# A Helical Minibinder Against a DUF3224 Protein

The starting design is a 63-residue minibinder that lays two helices across the strands of a DUF3224 domain-containing protein from Sphingomonas. All structures and binding outcomes described here are computed, not measured.

Target sequence: MQPHIRAIVVASAHAFVIRKKVAGLYDHTAARHLRIAAEALGEHLQGYDGDRDARFGGSLPDLHDAREGTSVHIEIDGDAARGYDRGSAGHFSATVSEQRVQLYDHAEGTWFSFEVQTA

Starting design: NERERRREINRFYLTWNGEVAIKARDEGDDDLYRFIYRIFLDLAEKMREEGEDVDDIVAAAEQ

Computed backbone of the complex, before any changes:
Amino acid sequence: MQPHIRAIVVASAHAFVIRKKVAGLYDHTAARHLRIAAEALGEHLQGYDGDRDARFGGSLPDLHDAREGTSVHIEIDGDAARGYDRGSAGHFSATVSEQRVQLYDHAEGTWFSFEVQTA
Amino acid sequence: NERERRREINRFYLTWNGEVAIKARDEGDDDLYRFIYRIFLDLAEKMREEGEDVDDIVAAAEQ
Repeated sequence: MQPHIRAIVVASAHAFVIRKKVAGLYDHTAARHLRIAAEALGEHLQGYDGDRDARFGGSLPDLHDAREGTSVHIEIDGDAARGYDRGSAGHFSATVSEQRVQLYDHAEGTWFSFEVQTA
Repeated sequence: NERERRREINRFYLTWNGEVAIKARDEGDDDLYRFIYRIFLDLAEKMREEGEDVDDIVAAAEQ
């Protein structure tokens, strides 16, 4: 899964589970702040990636990246999210807490950790 | 220390959201402006509730 798709998945999962506005992410693997904003209202997500000047969002279970036209299938169950990225044909699973998301990317075979700045 | 680290991170994101709001306003992108500006205001209010002075960043975003 591409790094920017992981960021979209993480921000969206956090917004749906925690129901707070996402004002940014810190990617522990890349050791950098990501300019990602997101808000979930009902089953709808509105998002913006400031590093790519790209809108993302949609309605569960389908999310889209407007810049690249790729889509993600995501299902939310409690504090967990799972699905797959159509662009890489890779599955993912995530666990969400108030300030963190832990993501497993099956295509890469590795874990990714994020801190979430909420508003 | 952790409080200082969190403050610096919050100031970074507040500044960035403010810059996006200005850009969206200047470009006439009303949907993006309303979306980002609400996040900006909510983050600023959260920081003020935690005792942080963000008046410089808010003033810059409102110019």

From the binder's first helix, Ile9, Phe12 and Tyr13 gather around target His33, while Arg5 and Arg6 form salt bridges with target Glu115. From the second, Leu32 and Ile36 rest against target Tyr48, Phe35 covers a patch around target Ala37 and Gly47, and Ile39 meets target Lys21 and Ala23. Each candidate is compared with the parent sequence, the best design up to that point.

## 1. F12K

The predicted effect of F12K is positive, and this candidate becomes the parent sequence. Binder Phe12 lies against target His33 and Arg35, whereas lysine keeps only His33. Nearby, binder Trp16 trades target Ile36, Tyr48 and Gly50 for His33. A flexible, polar side chain may suit this polar spot, although the contacts offer no clear explanation.

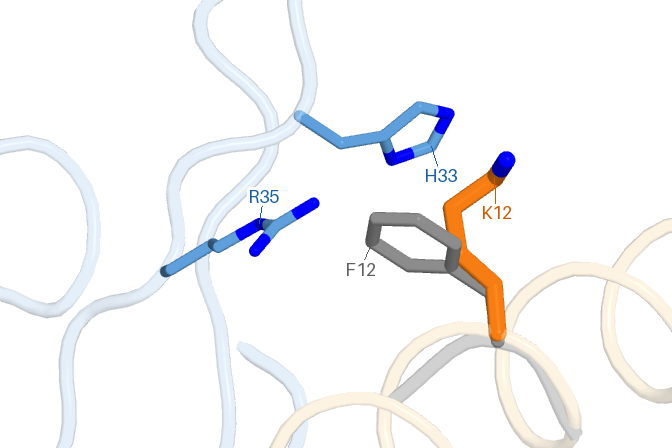
F12K, with the old side chain in gray, the new one in orange, and target His33 and Arg35 in blue. Throughout, dashed lines are the polar contacts of just the one model drawn; the discussion ignores those that don't recur across predictions.

## 2. N17L

N17L leaves predicted affinity about level and is not kept. Binder Asn17 hydrogen-bonds to the backbone of target Ala23, while leucine only grazes Ala23 and Ala37. The bond appears dispensable, or its loss is offset as binder Trp16 regains target Ile36.

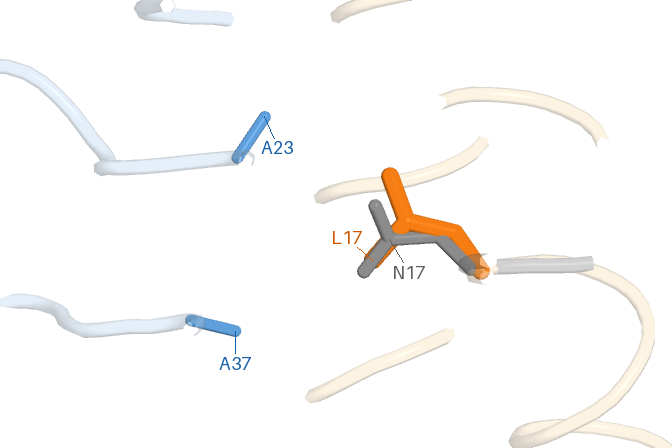
N17L beside target Ala23 and Ala37.

## 3. Y13W

With Y13W, predicted affinity falls sharply, and the parent sequence stands. Binder Tyr13 hydrogen-bonds to target His33 and the backbone of Leu25. Tryptophan occupies much the same surface without those bonds, and binder Asn10 loses its hold on target Gln117. Extra bulk seems a poor replacement for a well-placed hydroxyl.

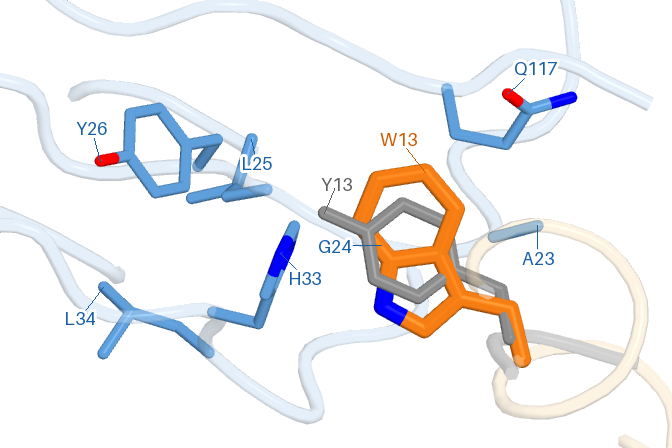
Y13W among target Gly24, Leu25, His33 and Gln117.

## 4. D42I

D42I has a negative predicted effect and is set aside. Binder Asp42 forms a salt bridge with target Lys21 and touches Ala119. Isoleucine reaches both residues but cannot pair with the lysine's charge, which probably accounts for the decline.

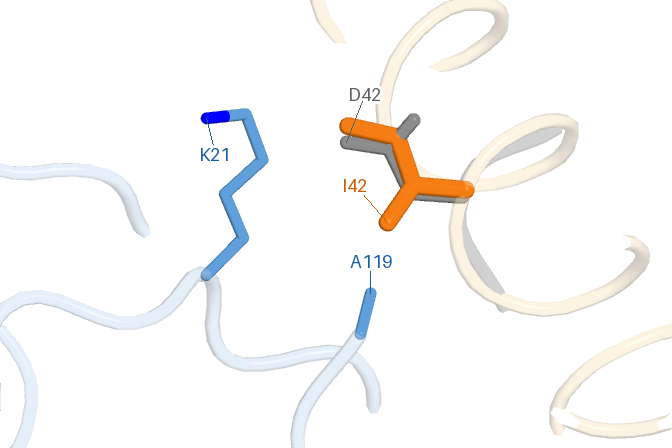
D42I with target Lys21 and Ala119.

## 5. Y13F and L32D

Predicted affinity falls steeply when Y13F and L32D are combined, so neither is retained. Binder Phe13 preserves the ring contacts but lacks the hydroxyl that bonds to target Leu25 and His33. Binder Asp32 stays against target Tyr48 and Arg55 and adds a salt bridge to the latter. The missing hydroxyl, the cost of partly burying a charge, or both could be responsible.

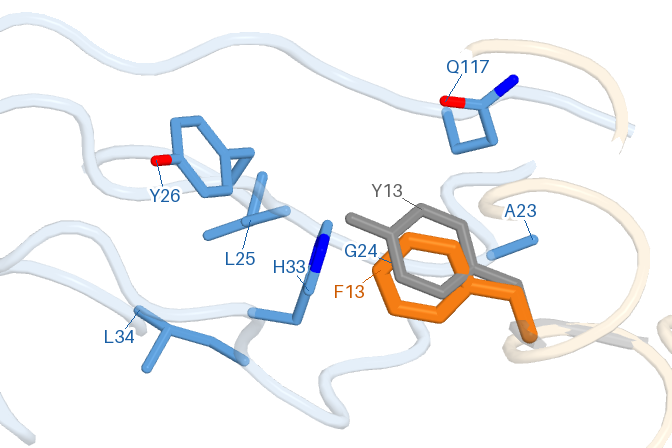
Y13F near target Gly24, Leu25, His33 and Gln117.

## 6. K46L

The predicted effect of K46L is neutral, and lysine stays. Binder Lys46 hydrogen-bonds to the side chain and backbone of target Thr118, which leucine scarcely reaches. These bonds may be worth little because water can satisfy the same groups.

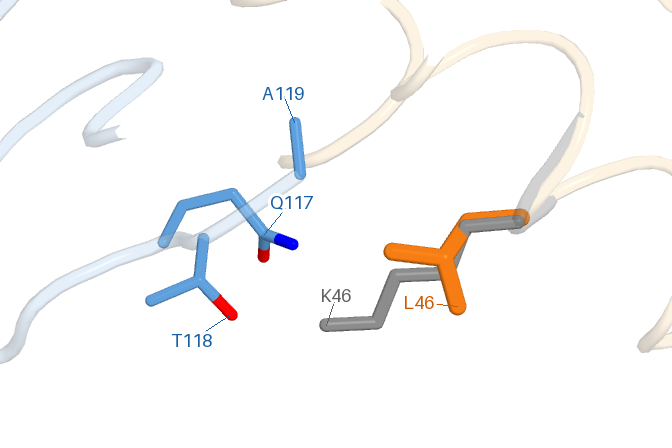
K46L alongside target Gln117, Thr118 and Ala119.

## 7. L32N

L32N is strongly negative in its predicted effect and is discarded. Binder Leu32 leans on target Tyr48 and Arg55. With asparagine the binder adopts a different pose, in which this residue leaves Tyr48 and hydrogen-bonds to target Asp53 and the Arg55 backbone. Nonpolar contact with the tyrosine ring plausibly helps to seat the second helix.

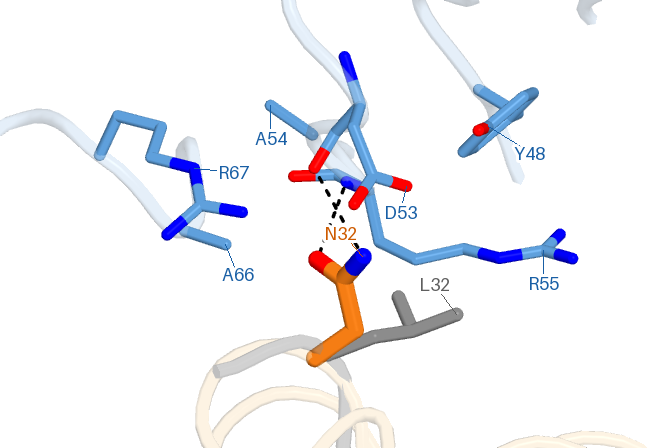
L32N, with the old binder laid onto the new pose, near target Tyr48, Asp53, Ala54 and Arg55.

## 8. V20A

Predicted affinity rises with V20A, which joins F12K in the parent sequence. Binder Val20 presses against target Tyr48, while alanine only brushes it, and binder Asn10 and Leu43 also lose contacts. These losses do not explain the gain, though a smaller side chain may relieve crowding, and alanine favors a helix more than valine does.

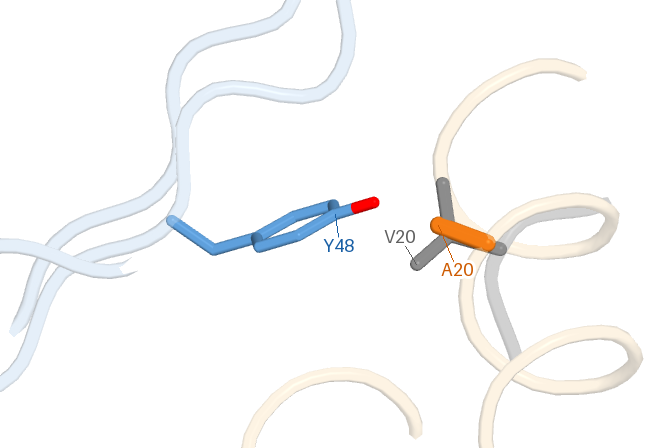
V20A next to target Tyr48.

## 9. F35E and K46F

Together, F35E and K46F make predicted affinity fall markedly, and both are dropped. Binder Phe35 spans target Ala37, Ala38, Glu39, Gln46 and Gly47, of which glutamate retains only Gln46. Binder Phe46 gives up the bonds to target Thr118. Because K46L loses those bonds without penalty, position 35 is the likelier cause, although it is not tested alone.

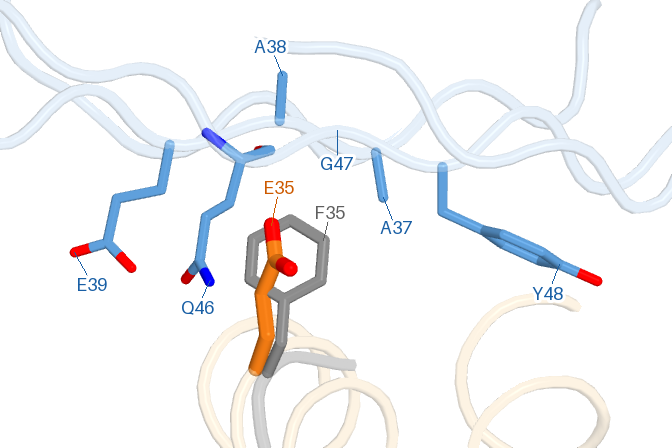
F35E with target Ala37, Ala38, Glu39, Gln46 and Gly47.

## 10. I9N

I9N makes little difference to predicted affinity and is not adopted. Like isoleucine, binder Asn9 sits against target His33, and it adds a hydrogen bond there. That bond may only repay the cost of stripping water from the amide.

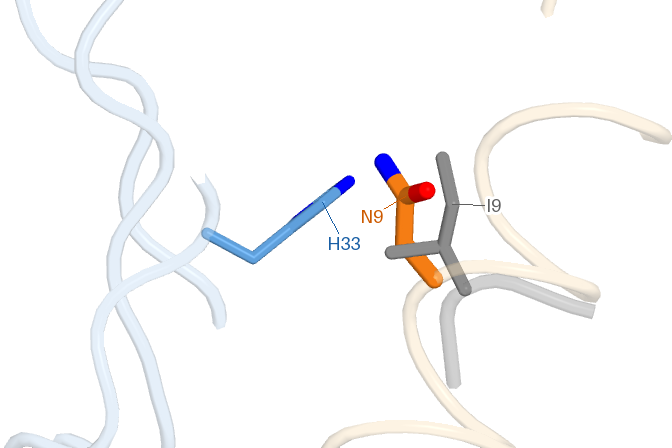
I9N beside target His33.

## 11. K12F

The reversion K12F has a negative predicted effect, so lysine remains. Phenylalanine recovers contact with target Arg35, and binder Trp16 leaves target His33 for Ile36, Ala37 and Tyr48. The result agrees with the first candidate: broader contact does not by itself improve the prediction.

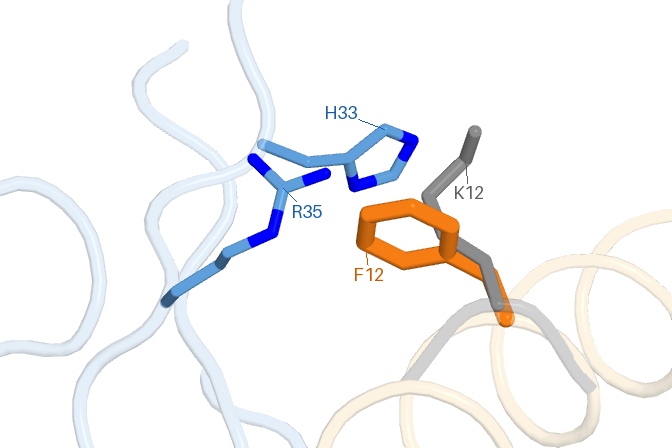
K12F with target His33 and Arg35.

## 12. L43P

L43P brings a large fall in predicted affinity and is rejected. Binder residue 43 moves from target Gln117 to Ala119, while binder Arg38 and Asp42 lose close packing with target Lys21. Proline lacks the backbone amide hydrogen that a helix relies on, so distortion of the second helix is a likely cause.

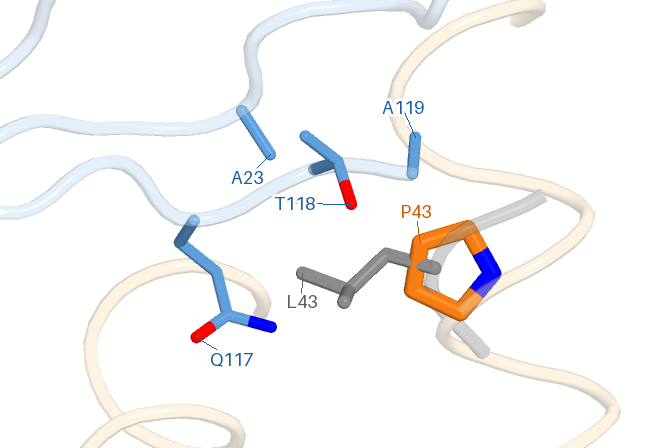
L43P near target Ala23, Gln117, Thr118 and Ala119.

## 13. R38T

Predicted affinity holds steady with R38T, and the parent sequence is unchanged. Binder Arg38 lies along target Lys21, which the shorter threonine hardly meets. Contact between these positively charged side chains apparently contributes little.

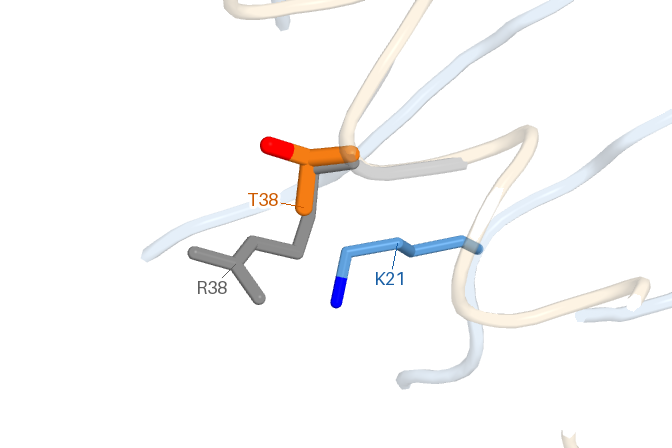
R38T beside target Lys21.

## 14. I9L and Y13S

The pair I9L and Y13S has a positive predicted effect, and both enter the parent sequence. Binder residue 9 exchanges target His33 for Tyr26 and Gln117. Binder Ser13 keeps a hydrogen bond to target His33, bonds to the backbone of Ala23 instead of Leu25, and adds a bond to Gln117. Binder Trp16 also gains a bond to the Ala23 backbone. A compact hydroxyl may let the helix settle closer to the strands, but neither substitution can be credited alone.

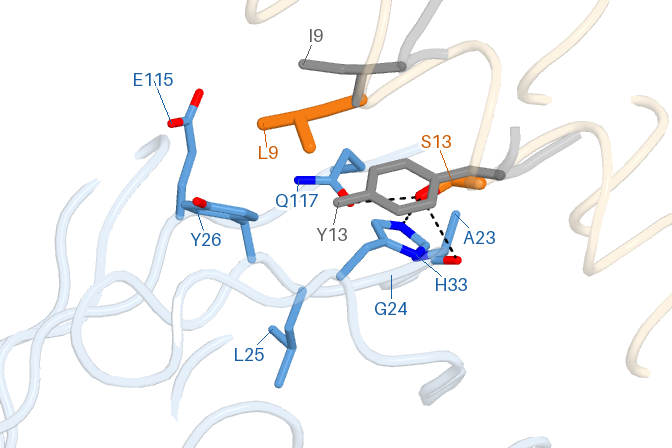
Y13S and I9L among target Ala23, Tyr26, His33 and Gln117.

## 15. F35Y and I39R

With F35Y and I39R, predicted affinity falls far below that of the parent sequence, which is retained. Binder Phe35 covers the patch around target Ala37, and binder Ile39 meets target Lys21 and Ala23. Neither replacement finds a lasting partner, the pose shifts, and binder Ile36 loses target Tyr48. This surface seems to resist added length or polarity, though the two effects cannot be separated.

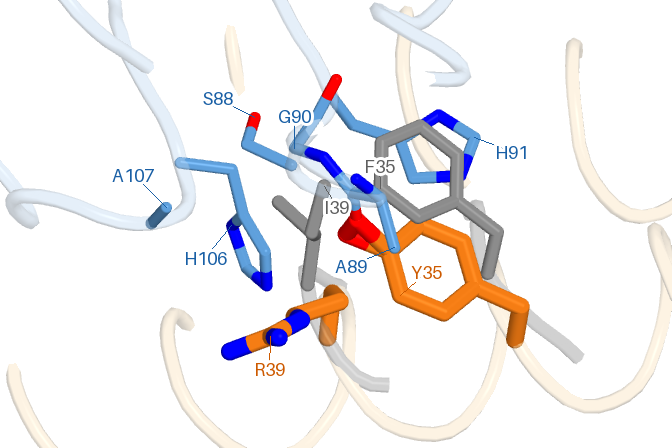
F35Y and I39R, with the old binder laid onto the new pose, and target Ser88 to His91, His106 and Ala107.

## 16. L9R

L9R is neutral in its predicted effect and is not carried forward. Arginine keeps leucine's contacts with target Tyr26 and Gln117, reaches His33 and forms a salt bridge with Glu115. However, binder Arg5 loses its own bridge to that glutamate, and binder Ser13 loses its bonds to target Ala23 and His33. The gains and losses may cancel.

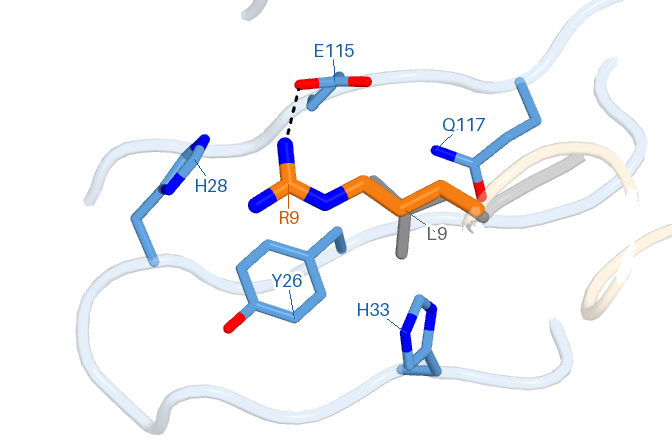
L9R with target Tyr26, His33, Glu115 and Gln117.

## 17. R5Y and R38Y

Combining R5Y and R38Y leaves predicted affinity essentially unchanged, and neither is kept. Binder Tyr5 replaces the salt bridge to target Glu115 with glancing contacts at Tyr26, His28 and Glu115. Binder residue 38 only skims target Lys21 in either form. Both positions appear peripheral.

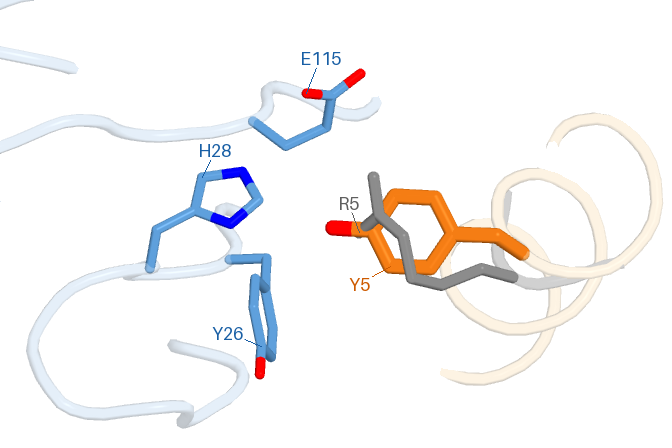
R5Y near target Tyr26, His28 and Glu115.

## 18. W16A

W16A produces no appreciable change in predicted affinity, and tryptophan stays. Binder Trp16 bonds to the backbone of target Ala23 and spreads across Arg35, Ile36, Ala37, Tyr48 and Gly50, whereas alanine retains only Arg35. A new salt bridge from binder Asp29 to target Arg55 may compensate, but the contacts do not fully explain this tolerance.

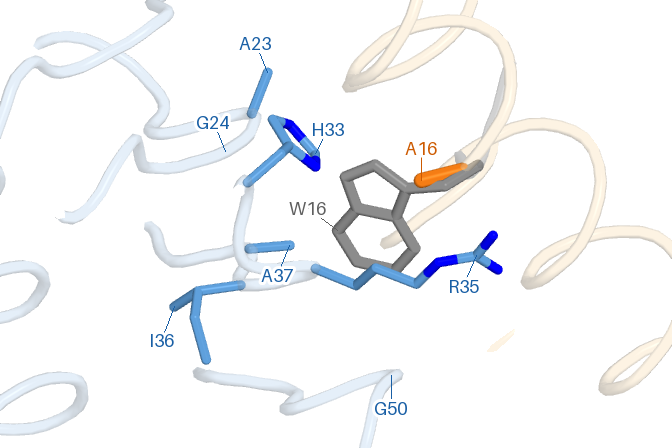
W16A with target Ala23, Arg35, Ile36, Ala37 and Gly50.

## The resulting design and the target's preferences

The best design overall is candidate 14, which carries I9L, F12K, Y13S and V20A. Its predicted affinity is far above that of the starting design, and its interface is modelled with confidence.

Final design: NERERRRELNRKSLTWNGEAAIKARDEGDDDLYRFIYRIFLDLAEKMREEGEDVDDIVAAAEQ

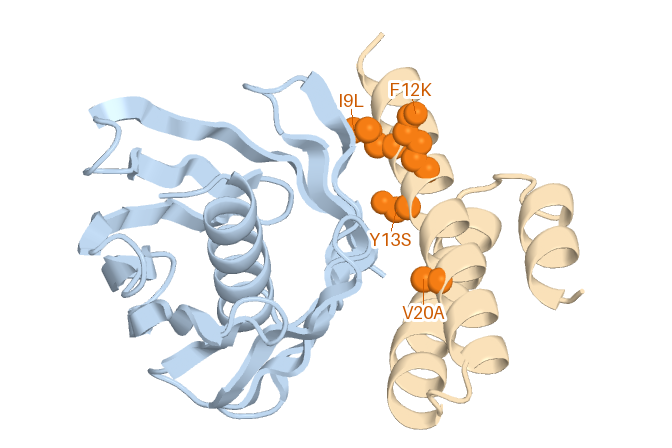
The final complex, with the target in pale blue, the binder in pale orange and the side chains that differ from the start as orange spheres.

On the binder's second helix, the predictions favor a nonpolar face: Leu32 and Ile36 against target Tyr48, Phe35 over target Ala37 and Gly47, and Ile39 beside target Ala23. The evidence is most direct for Leu32, since positions 35 and 39 change only in paired substitutions and position 36 is never varied. An acidic side chain at binder position 42 is preferred opposite target Lys21.

On the first helix, they favor a hydroxyl at position 13 near target His33 and the adjacent strand backbone, with the best result from serine accompanied by Leu9. Lysine is preferred to phenylalanine at position 12, and alanine to valine at position 20. Binder positions 5, 16, 17, 38 and 46 tolerate the substitutions that leave the rest of the interface sequence alone, even where the original contacts look extensive.

The predictions argue against tryptophan at position 13, polar or charged replacements on the nonpolar face, removal of the charge at position 42, and proline within the second helix.